# Reading a nanobody interface on a DUF424 protein

A glutamate on one strand of the target was a meeting point for backbone pairing, side-chain packing and hydrogen bonding with the starting binder. The target was a DUF424 domain-containing protein from Parvarchaeum, and the binder was a 122-residue nanobody. All structures and binding outcomes described here were computed rather than measured.

Target sequence: MAFSMKIHNKGESNEIIAVCDSALLGKTLNDDEKEIEFLVSPDFYGNETLEWDEIKIALIRGSNINIIGNDVVELASKEGIINQNNTIDINGIKHAQVYVI

Starting nanobody: QVQLVESGGGLVQPGGSLRLSCAASGFTYSIAAMGWYRQAPGKQRELVARFYSDGSTEYADSVKGRFTISGDNAKNTVYLQMNSLKPEDTAVYYCNALELLDPNGNLKKKYWGQGTQVTVSS

Predicted structure:
């Protein structure tokens, strides 16, 4: 399993840790039943090939996270980083966001 | 409530022209793009043209050079000028709008108009 990560506004109160399954990079996910689409933009998710161990610590320490992909969502859920109630499904691909106010 | 109000469809002879318009209202968040899709009987709905909020445009290959999309962001209105119409352009044309649902610009909600019939009779 390979992932991509980009940290936005690192060290600031509005820092966001963005992670996706690498296989999704550059794709637009379309869900016709929900009438939504999701762009997995390299500008937002980076353009990396990283292992889970390389991203796990950032996700655990991060206050605001944005993840897309069934692999990253499953692993983050097993680690308690996200709550399954905060996930949405986009044509079979899971997305989760966590914010701290 | 989100509303897309379309106008301008009709019957024309081959080589003729039509101008479609669509006005959008009732959005909670920013509109990222507006455009037109079409669906002919027995076929899947396809993108015709899209106007993005930054002024950029996108066209299906089959309409390039014949159709021109334009927009007025202040009025949330998009126009499709259709020239040199062919029988193959016969379809129901649907206005479409994409509303941004997240501050990062990834997640968008799609909205559709009721559709307007364009018929090009040979």
């Amino acid at each position: 399993m390979a992932f991509s990560m980009k940290i936005h506004n690192k060290g600031e109160s509005n820092e966001i840790i963005a992670v996706c399954d690498s296989a999704l990079l550059g794709k637009t996910l379309n869900d016709d039943e929900k009438e939504i689409e999701f762009l997995v933009s390299p500008d937002f998710y980076g353009n990396e090939t990283l292992e889970w161990d390389e991203i796990k610590i950032a996700l655990i320490r991060g206050s605001n996270i944005n993840i897309i992909g069934n692999d990253v969502v499953e692993l983050a859920s097993k680690e308690g980083i996200i709550n399954q109630n905060n996930t949405i499904d986009i044509n079979g691909i899971k997305h989760a966001q966590v914010y701290v106010i | 409530q989100v509303q897309l109000v379309e106008s301008g469809g009709g019957l024309v002879q081959p080589g003729g022209s039509l101008r479609l318009s669509c006005a959008a209202s009732g959005f909670t968040y920013s509109i990222a793009a507006m455009g037109w899709y079409r669906q002919a009987p027995g076929k899947q709905r396809e993108l015709v043209a899209r106007f993005y909020s930054d002024g950029s445009t996108e066209y299906a290959d089959s309409v390039k050079g014949r159709f021109t999309i334009s927009g007025d962001n202040a009025k949330n209105t998009v126009y499709l000028q259709m020239n040199s119409l062919k029988p193959e352009d016969t379809a129901v044309y649907y206005c479409n709008a994409l509303e941004l649902l997240d501050p990062n610009g990834n997640l968008k909600k799609k909205y559709w108009g009721q559709g307007t019939q364009v018929t090009v009779s040979s």

Numbering runs sequentially along each chain, not by an antibody scheme. The binder's CDR3 loop lay along the target, with the backbones of Asn106, Lys108 and Lys110 hydrogen-bonded to target Leu39, Glu37 and Glu35, respectively. Binder Asn104 rested against Phe44 in a target helix. Each candidate carried replacements in the binder and was compared with the reference, the best design up to that point.

## 1. Asn106→Leu

With Asn106→Leu introduced, the predicted verdict for binding was improvement. The asparagine had packed on target Phe38 and formed a backbone hydrogen bond with target Leu39. Leucine kept both and also reached target Phe44 and Tyr45. A nonpolar side chain probably suited this aromatic cluster better than an amide, which is costly to remove from water. This candidate became the reference.

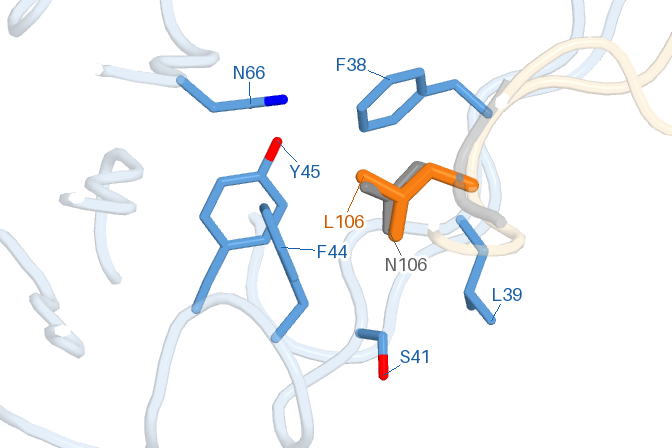
Asn106→Leu near target Phe38, Phe44 and Tyr45, with the old side chain in gray, the new one in orange and target residues in blue. In every panel, a dashed line is a polar contact in that particular model; the text counts only contacts that most of the models share.

## 2. Leu98→Tyr and Leu106→Ile

As modelled, Leu98→Tyr with Leu106→Ile was a large loss for binding. In the reference, Leu98 of CDR3 had packed on target Glu37, and Leu106 on the aromatic cluster. The candidate could not be placed reliably on the target, so there were no new contacts to inspect. Tyrosine adds bulk and isoleucine branches closer to the backbone, and either might have spoiled the fit.

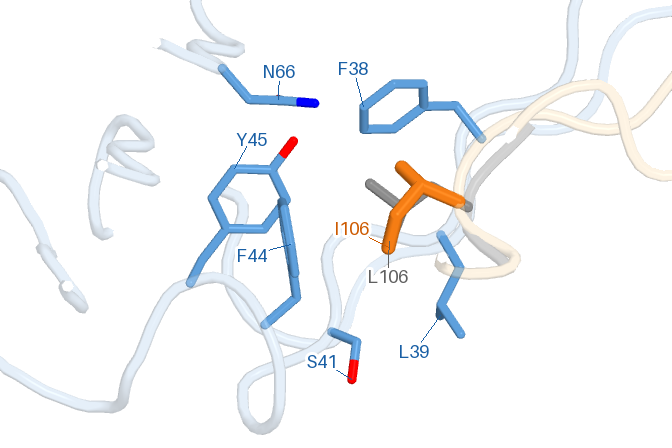
Leu106→Ile, shown with target Phe38, Leu39, Phe44 and Tyr45.

## 3. Leu98→Phe and Leu106→Val

After Leu98→Phe and Leu106→Val, predicted affinity fell far below the reference. Again no dependable binding arrangement emerged. Like the previous candidate, this one combined an aromatic ring at 98 with a β-branched residue at 106, so the two effects could not be separated. Keeping both positions hydrophobic was evidently not enough.

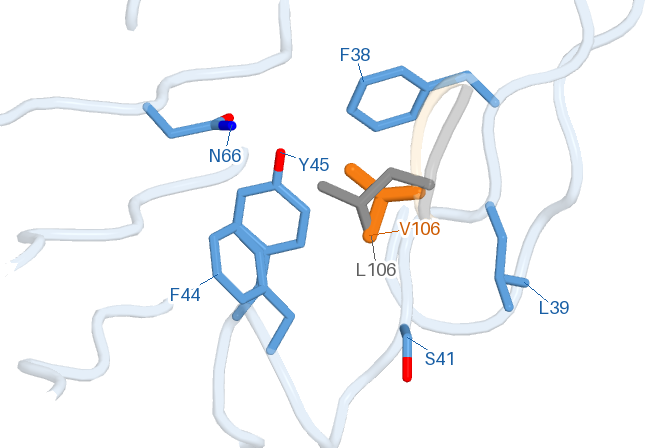
Leu106→Val beside target Phe38, Phe44 and Tyr45.

## 4. Leu98→Ala and Lys110→His

Given Leu98→Ala and Lys110→His, the model expected essentially unaltered binding. Alanine gave up the packing on target Glu37. Histidine kept the backbone bond to target Glu35 but lost the lysine's salt bridges to target Asp32 and Glu35, instead packing on and hydrogen-bonding to Glu37. Binder Lys108 also settled against Glu37. The new contacts may have offset the lost ones, and the reference was retained.

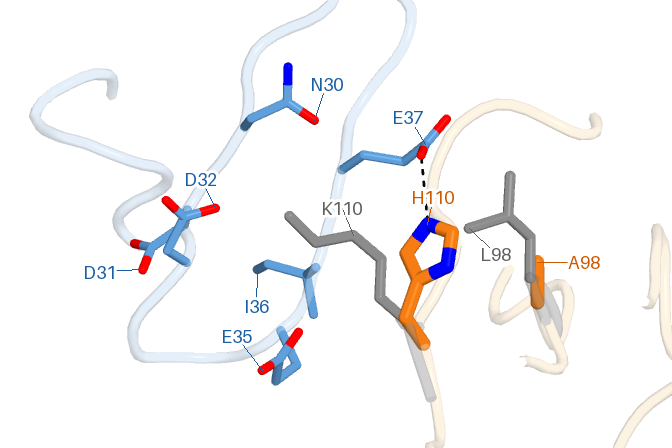
Lys110→His and Leu98→Ala, with target Asp32, Glu35 and Glu37.

## 5. Asn104→Tyr

For Asn104→Tyr, the affinity prediction showed no real departure from the reference. Asparagine had touched target Phe44, and the larger tyrosine spanned both Phe44 and Ile16. A ring is a reasonable partner for these nonpolar side chains, yet the added contact brought no clear benefit by itself. The replacement was not kept at this stage.

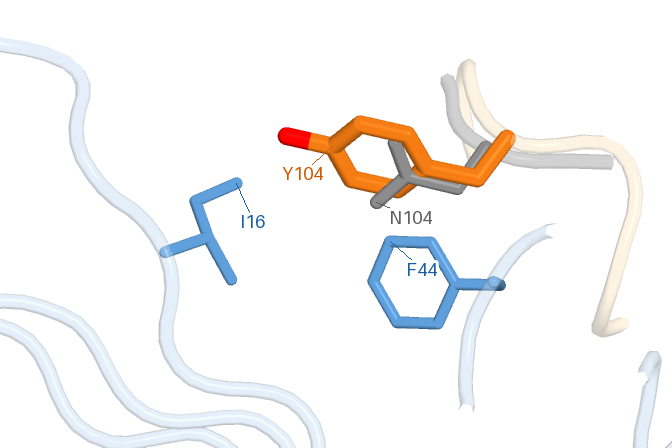
Asn104→Tyr next to target Ile16 and Phe44.

## 6. Asn104→Glu and Lys110→Asn

When Asn104→Glu and Lys110→Asn were introduced, the computed verdict was severe impairment. No trustworthy complex was obtained. One replacement put a negative charge at the position beside target Phe44, and the other removed the positive charge that had paired with target Asp32 and Glu35. Both plausibly disfavored an acidic site, although histidine had shown that those salt bridges were not always required.

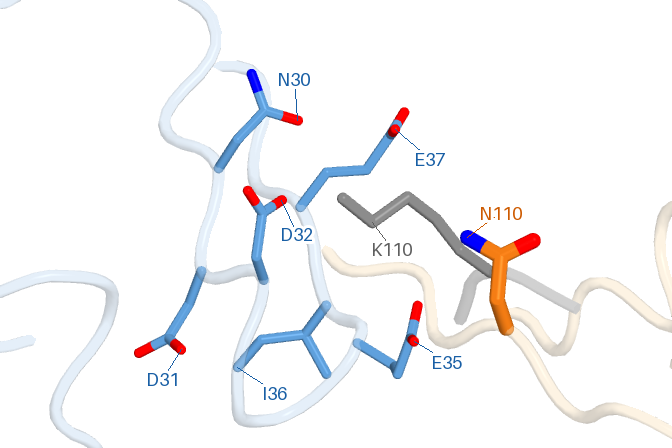
Lys110→Asn, drawn with target Asn30, Asp32, Glu35 and Glu37.

## 7. Asn104→Tyr and Lys108→Phe

In the model's view, Asn104→Tyr with Lys108→Phe was a gain for binding. Tyr104 again covered target Ile16 and Phe44. Phe108 preserved the lysine's backbone bond to target Glu37 and added packing against that residue. Binder Lys110 now packed on Glu37 too, and Arg50 of CDR2 formed a salt bridge with it.

Since Tyr104 alone had been neutral, the gain pointed to Phe108, possibly in cooperation with the tyrosine. A ring can lie against a glutamate's methylene groups while leaving the carboxylate free for a charged partner. Both replacements entered the reference.

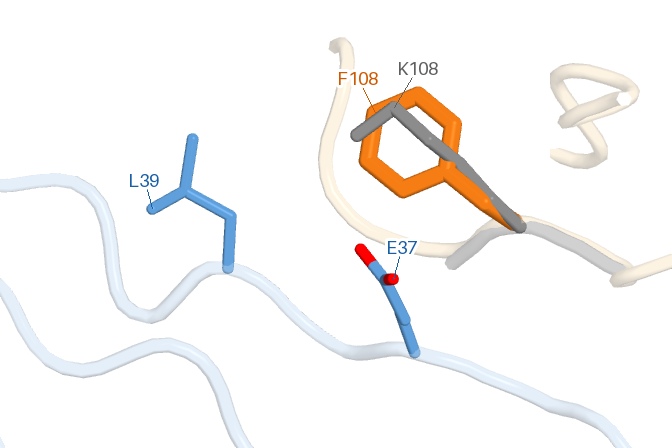
Lys108→Phe beside target Glu37 and Leu39.

## 8. Ala32→Gly

After Ala32→Gly, the binder showed rough parity with the reference in predicted affinity. Neither residue at this CDR1 position made lasting contact with the target. Binder Phe108 lost its packing on target Glu37, which suggested that this contact alone did not explain the preceding gain. Alanine was retained.

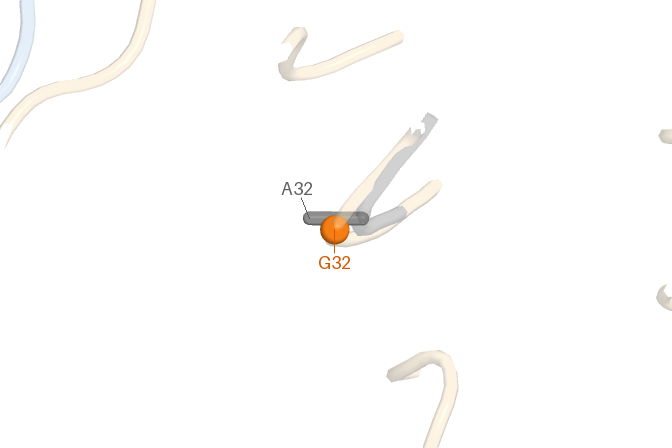
Ala32→Gly, with no target residue near enough to draw.

## 9. Leu100→Ser

Given Leu100→Ser, binding was expected to stay about the same. Although position 100 belonged to CDR3, neither leucine nor serine engaged the target steadily. This probably explained why so marked a change in size and polarity was tolerated. The reference stood.

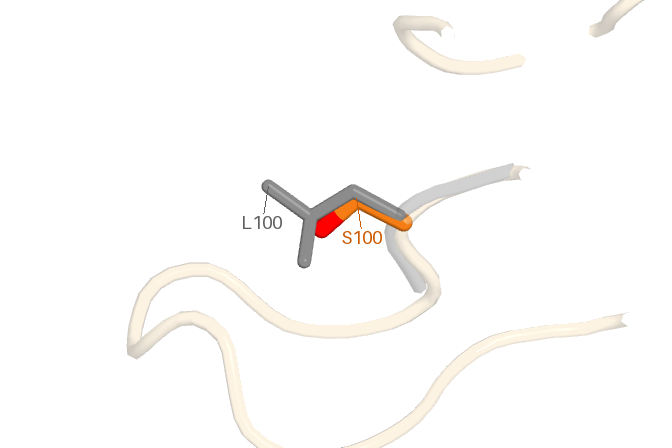
Leu100→Ser, too far from the target for any of its residues to appear.

## 10. Phe108→Asn and Lys110→Phe

For Phe108→Asn with Lys110→Phe, the affinity prediction was a steep decline from the reference. Both backbone bonds survived, but Asn108 no longer packed on target Glu37. Phe110 lay against target Glu35 and Glu37 without the lysine's salt bridges to Asp32 and Glu35 or its hydrogen bond to Asn30. Binder Arg50 and Leu98 also lost hold of Glu37.

Extra packing by binder Leu107 and Lys109 did not compensate. Backbone pairing seemed insufficient once the acidic side chains had lost their partners.

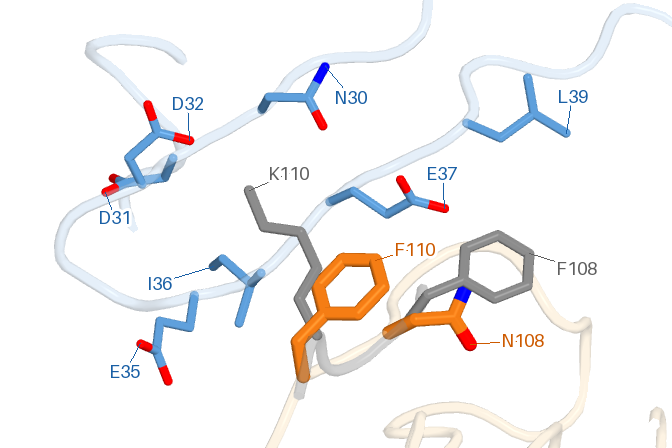
Lys110→Phe and Phe108→Asn, with target Asn30, Asp32, Glu35 and Glu37.

## 11. Leu98→Ile and Gly105→Phe

With Leu98→Ile and Gly105→Phe in place, the predicted verdict was major impairment. Leu98 had packed on target Glu37, while Gly105 had only grazed target Leu39. The candidate had no reliable placement, which left the cause open. Glycine permits backbone angles that other residues resist, so phenylalanine may have distorted the loop, but Ile98 could also have contributed.

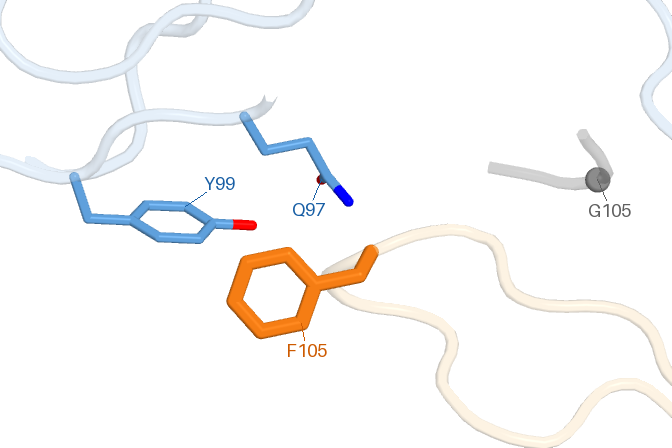
Gly105→Phe laid onto the earlier design's pose, near target Gln97 and Tyr99.

## 12. Ser30→Pro and Lys110→Arg

By the model's reckoning, Ser30→Pro with Lys110→Arg was a gain for binding. Position 30, in CDR1, had no steady target contact before or after. Arginine kept the backbone bond to target Glu35 and the salt bridges to Asp32 and Glu35. It gave up the lysine's contacts with target Asn30 and Ile36, but packed on Asp32 and hydrogen-bonded to the backbone of Asp31.

The broad guanidinium group can donate hydrogen bonds in several directions, which probably suited this acidic patch. An indirect effect of the proline could not be excluded, and both replacements were carried forward.

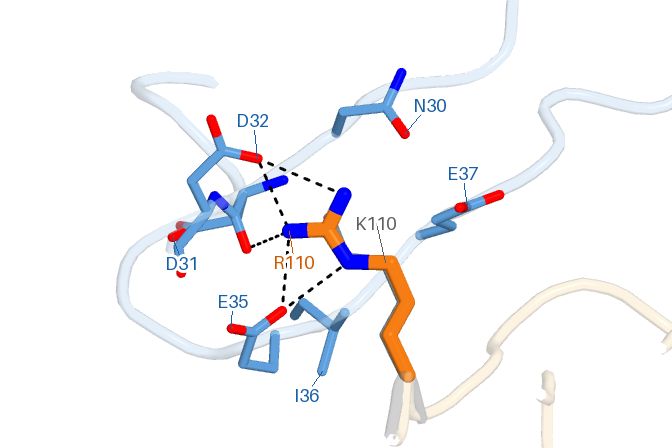
Lys110→Arg among target Asp31, Asp32, Glu35 and Glu37.

## 13. Tyr104→Gly and Arg110→Lys

After Tyr104→Gly and Arg110→Lys, computed affinity dropped sharply relative to the reference. Glycine left target Ile16 and Phe44 without the tyrosine's cover. Lysine still paired with target Asp32 but lacked the Glu35 salt bridge and the bond to the Asp31 backbone. Both ends of the contact strip were thus stripped of interactions at once, and neither replacement could take sole blame.

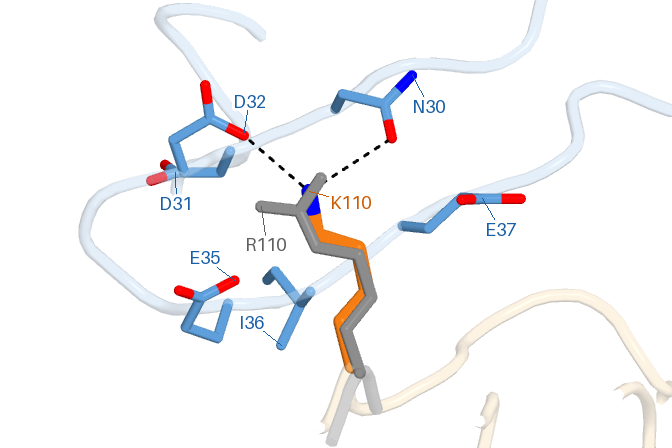
Arg110→Lys, shown with target Asp31, Asp32 and Glu35.

## 14. Leu106→Phe and Phe108→Lys

Given Leu106→Phe and Phe108→Lys, the model expected greatly diminished binding. It found no convincing complex. Lysine at 108 had been compatible with a bound arrangement in earlier designs, so suspicion fell more on Phe106, which may have been too bulky for the space among target Phe38, Phe44 and Tyr45. Losing the ring beside target Glu37 could have added to the cost.

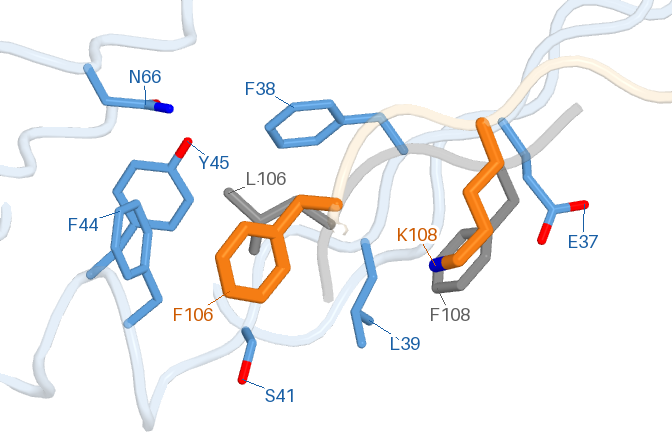
Leu106→Phe and Phe108→Lys, with target Glu37, Phe38, Phe44 and Tyr45.

## 15. Arg50→Tyr and Tyr104→Asn

For Arg50→Tyr with Tyr104→Asn, predicted affinity showed a large decline from the reference, and no binding arrangement could be trusted. Tyrosine at 50 could not reproduce the salt bridge to target Glu37, and asparagine at 104 had previously reached target Phe44 but not Ile16. Because Asn104 had been tolerated earlier, losing Arg50 was the likelier cause, though it was never tested alone.

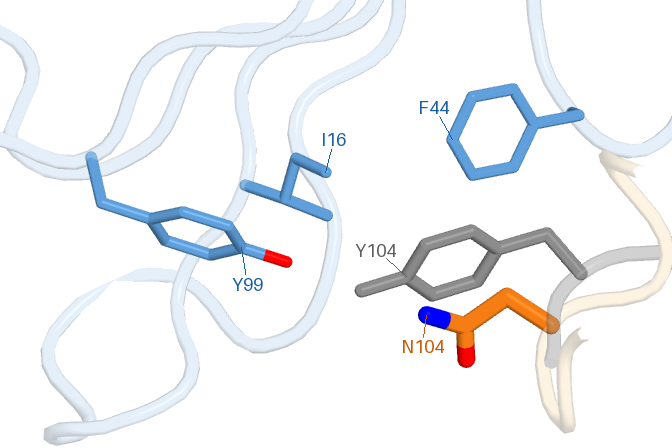
Tyr104→Asn laid onto the earlier design's pose, with target Ile16, Phe44 and Tyr99.

## 16. Leu100→Ser

When Leu100→Ser was introduced into the updated reference, the predicted verdict was no appreciable change. As before, neither side chain held a contact with the target, and leucine was kept.

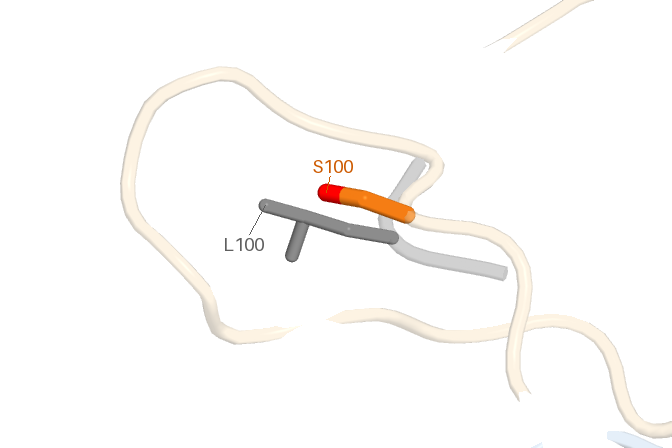
Leu100→Ser, with no target residue within drawing range.

## What the target favored

The best design was candidate 12, which carried Ser30→Pro, Asn104→Tyr, Asn106→Leu, Lys108→Phe and Lys110→Arg. It was predicted to bind far better than the starting nanobody, with moderate confidence in the modelled interface.

Final nanobody: QVQLVESGGGLVQPGGSLRLSCAASGFTYPIAAMGWYRQAPGKQRELVARFYSDGSTEYADSVKGRFTISGDNAKNTVYLQMNSLKPEDTAVYYCNALELLDPYGLLFKRYWGQGTQVTVSS

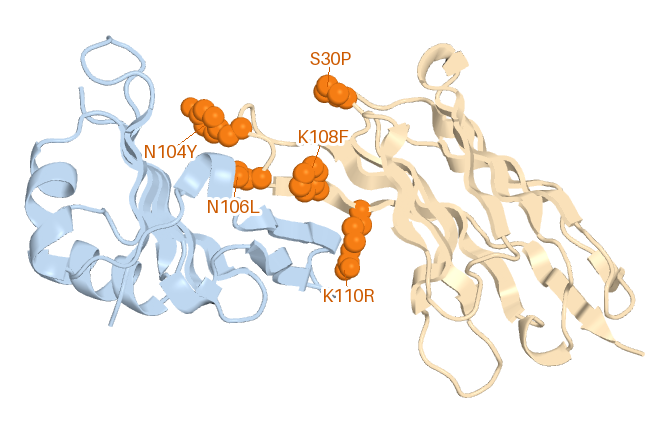
The whole final complex, with the target in pale blue, the binder in pale orange and side chains that differ from the start as orange spheres.

The predictions favored a CDR3 paired through its backbone with target Glu35, Glu37 and Leu39. At the nonpolar end, they favored leucine at binder position 106 against target Phe38, Phe44 and Tyr45, the only gain traced to a lone replacement. It was flanked by Leu107 on target Ile36 and Phe38, and by Tyr104 on target Ile16 and Phe44. In the middle, target Glu37 was best served by packing from binder Phe108 and Leu98 and a positive charge from Arg50. At the acidic end, the preferred design had Arg110 engaging target Asp31, Asp32 and Glu35, with binder Lys109 and Trp112 also contacting Glu35.

Binder positions 32 and 100 offered little in the replacements tried. The predictions disfavored β-branched or aromatic residues at 106, aromatics or isoleucine at 98, glycine or glutamate at 104, bulk at 105, asparagine at 108, tyrosine at 50, and asparagine or phenylalanine at 110. Each of these warnings came from a paired replacement, so they marked combinations to avoid more firmly than individual residues.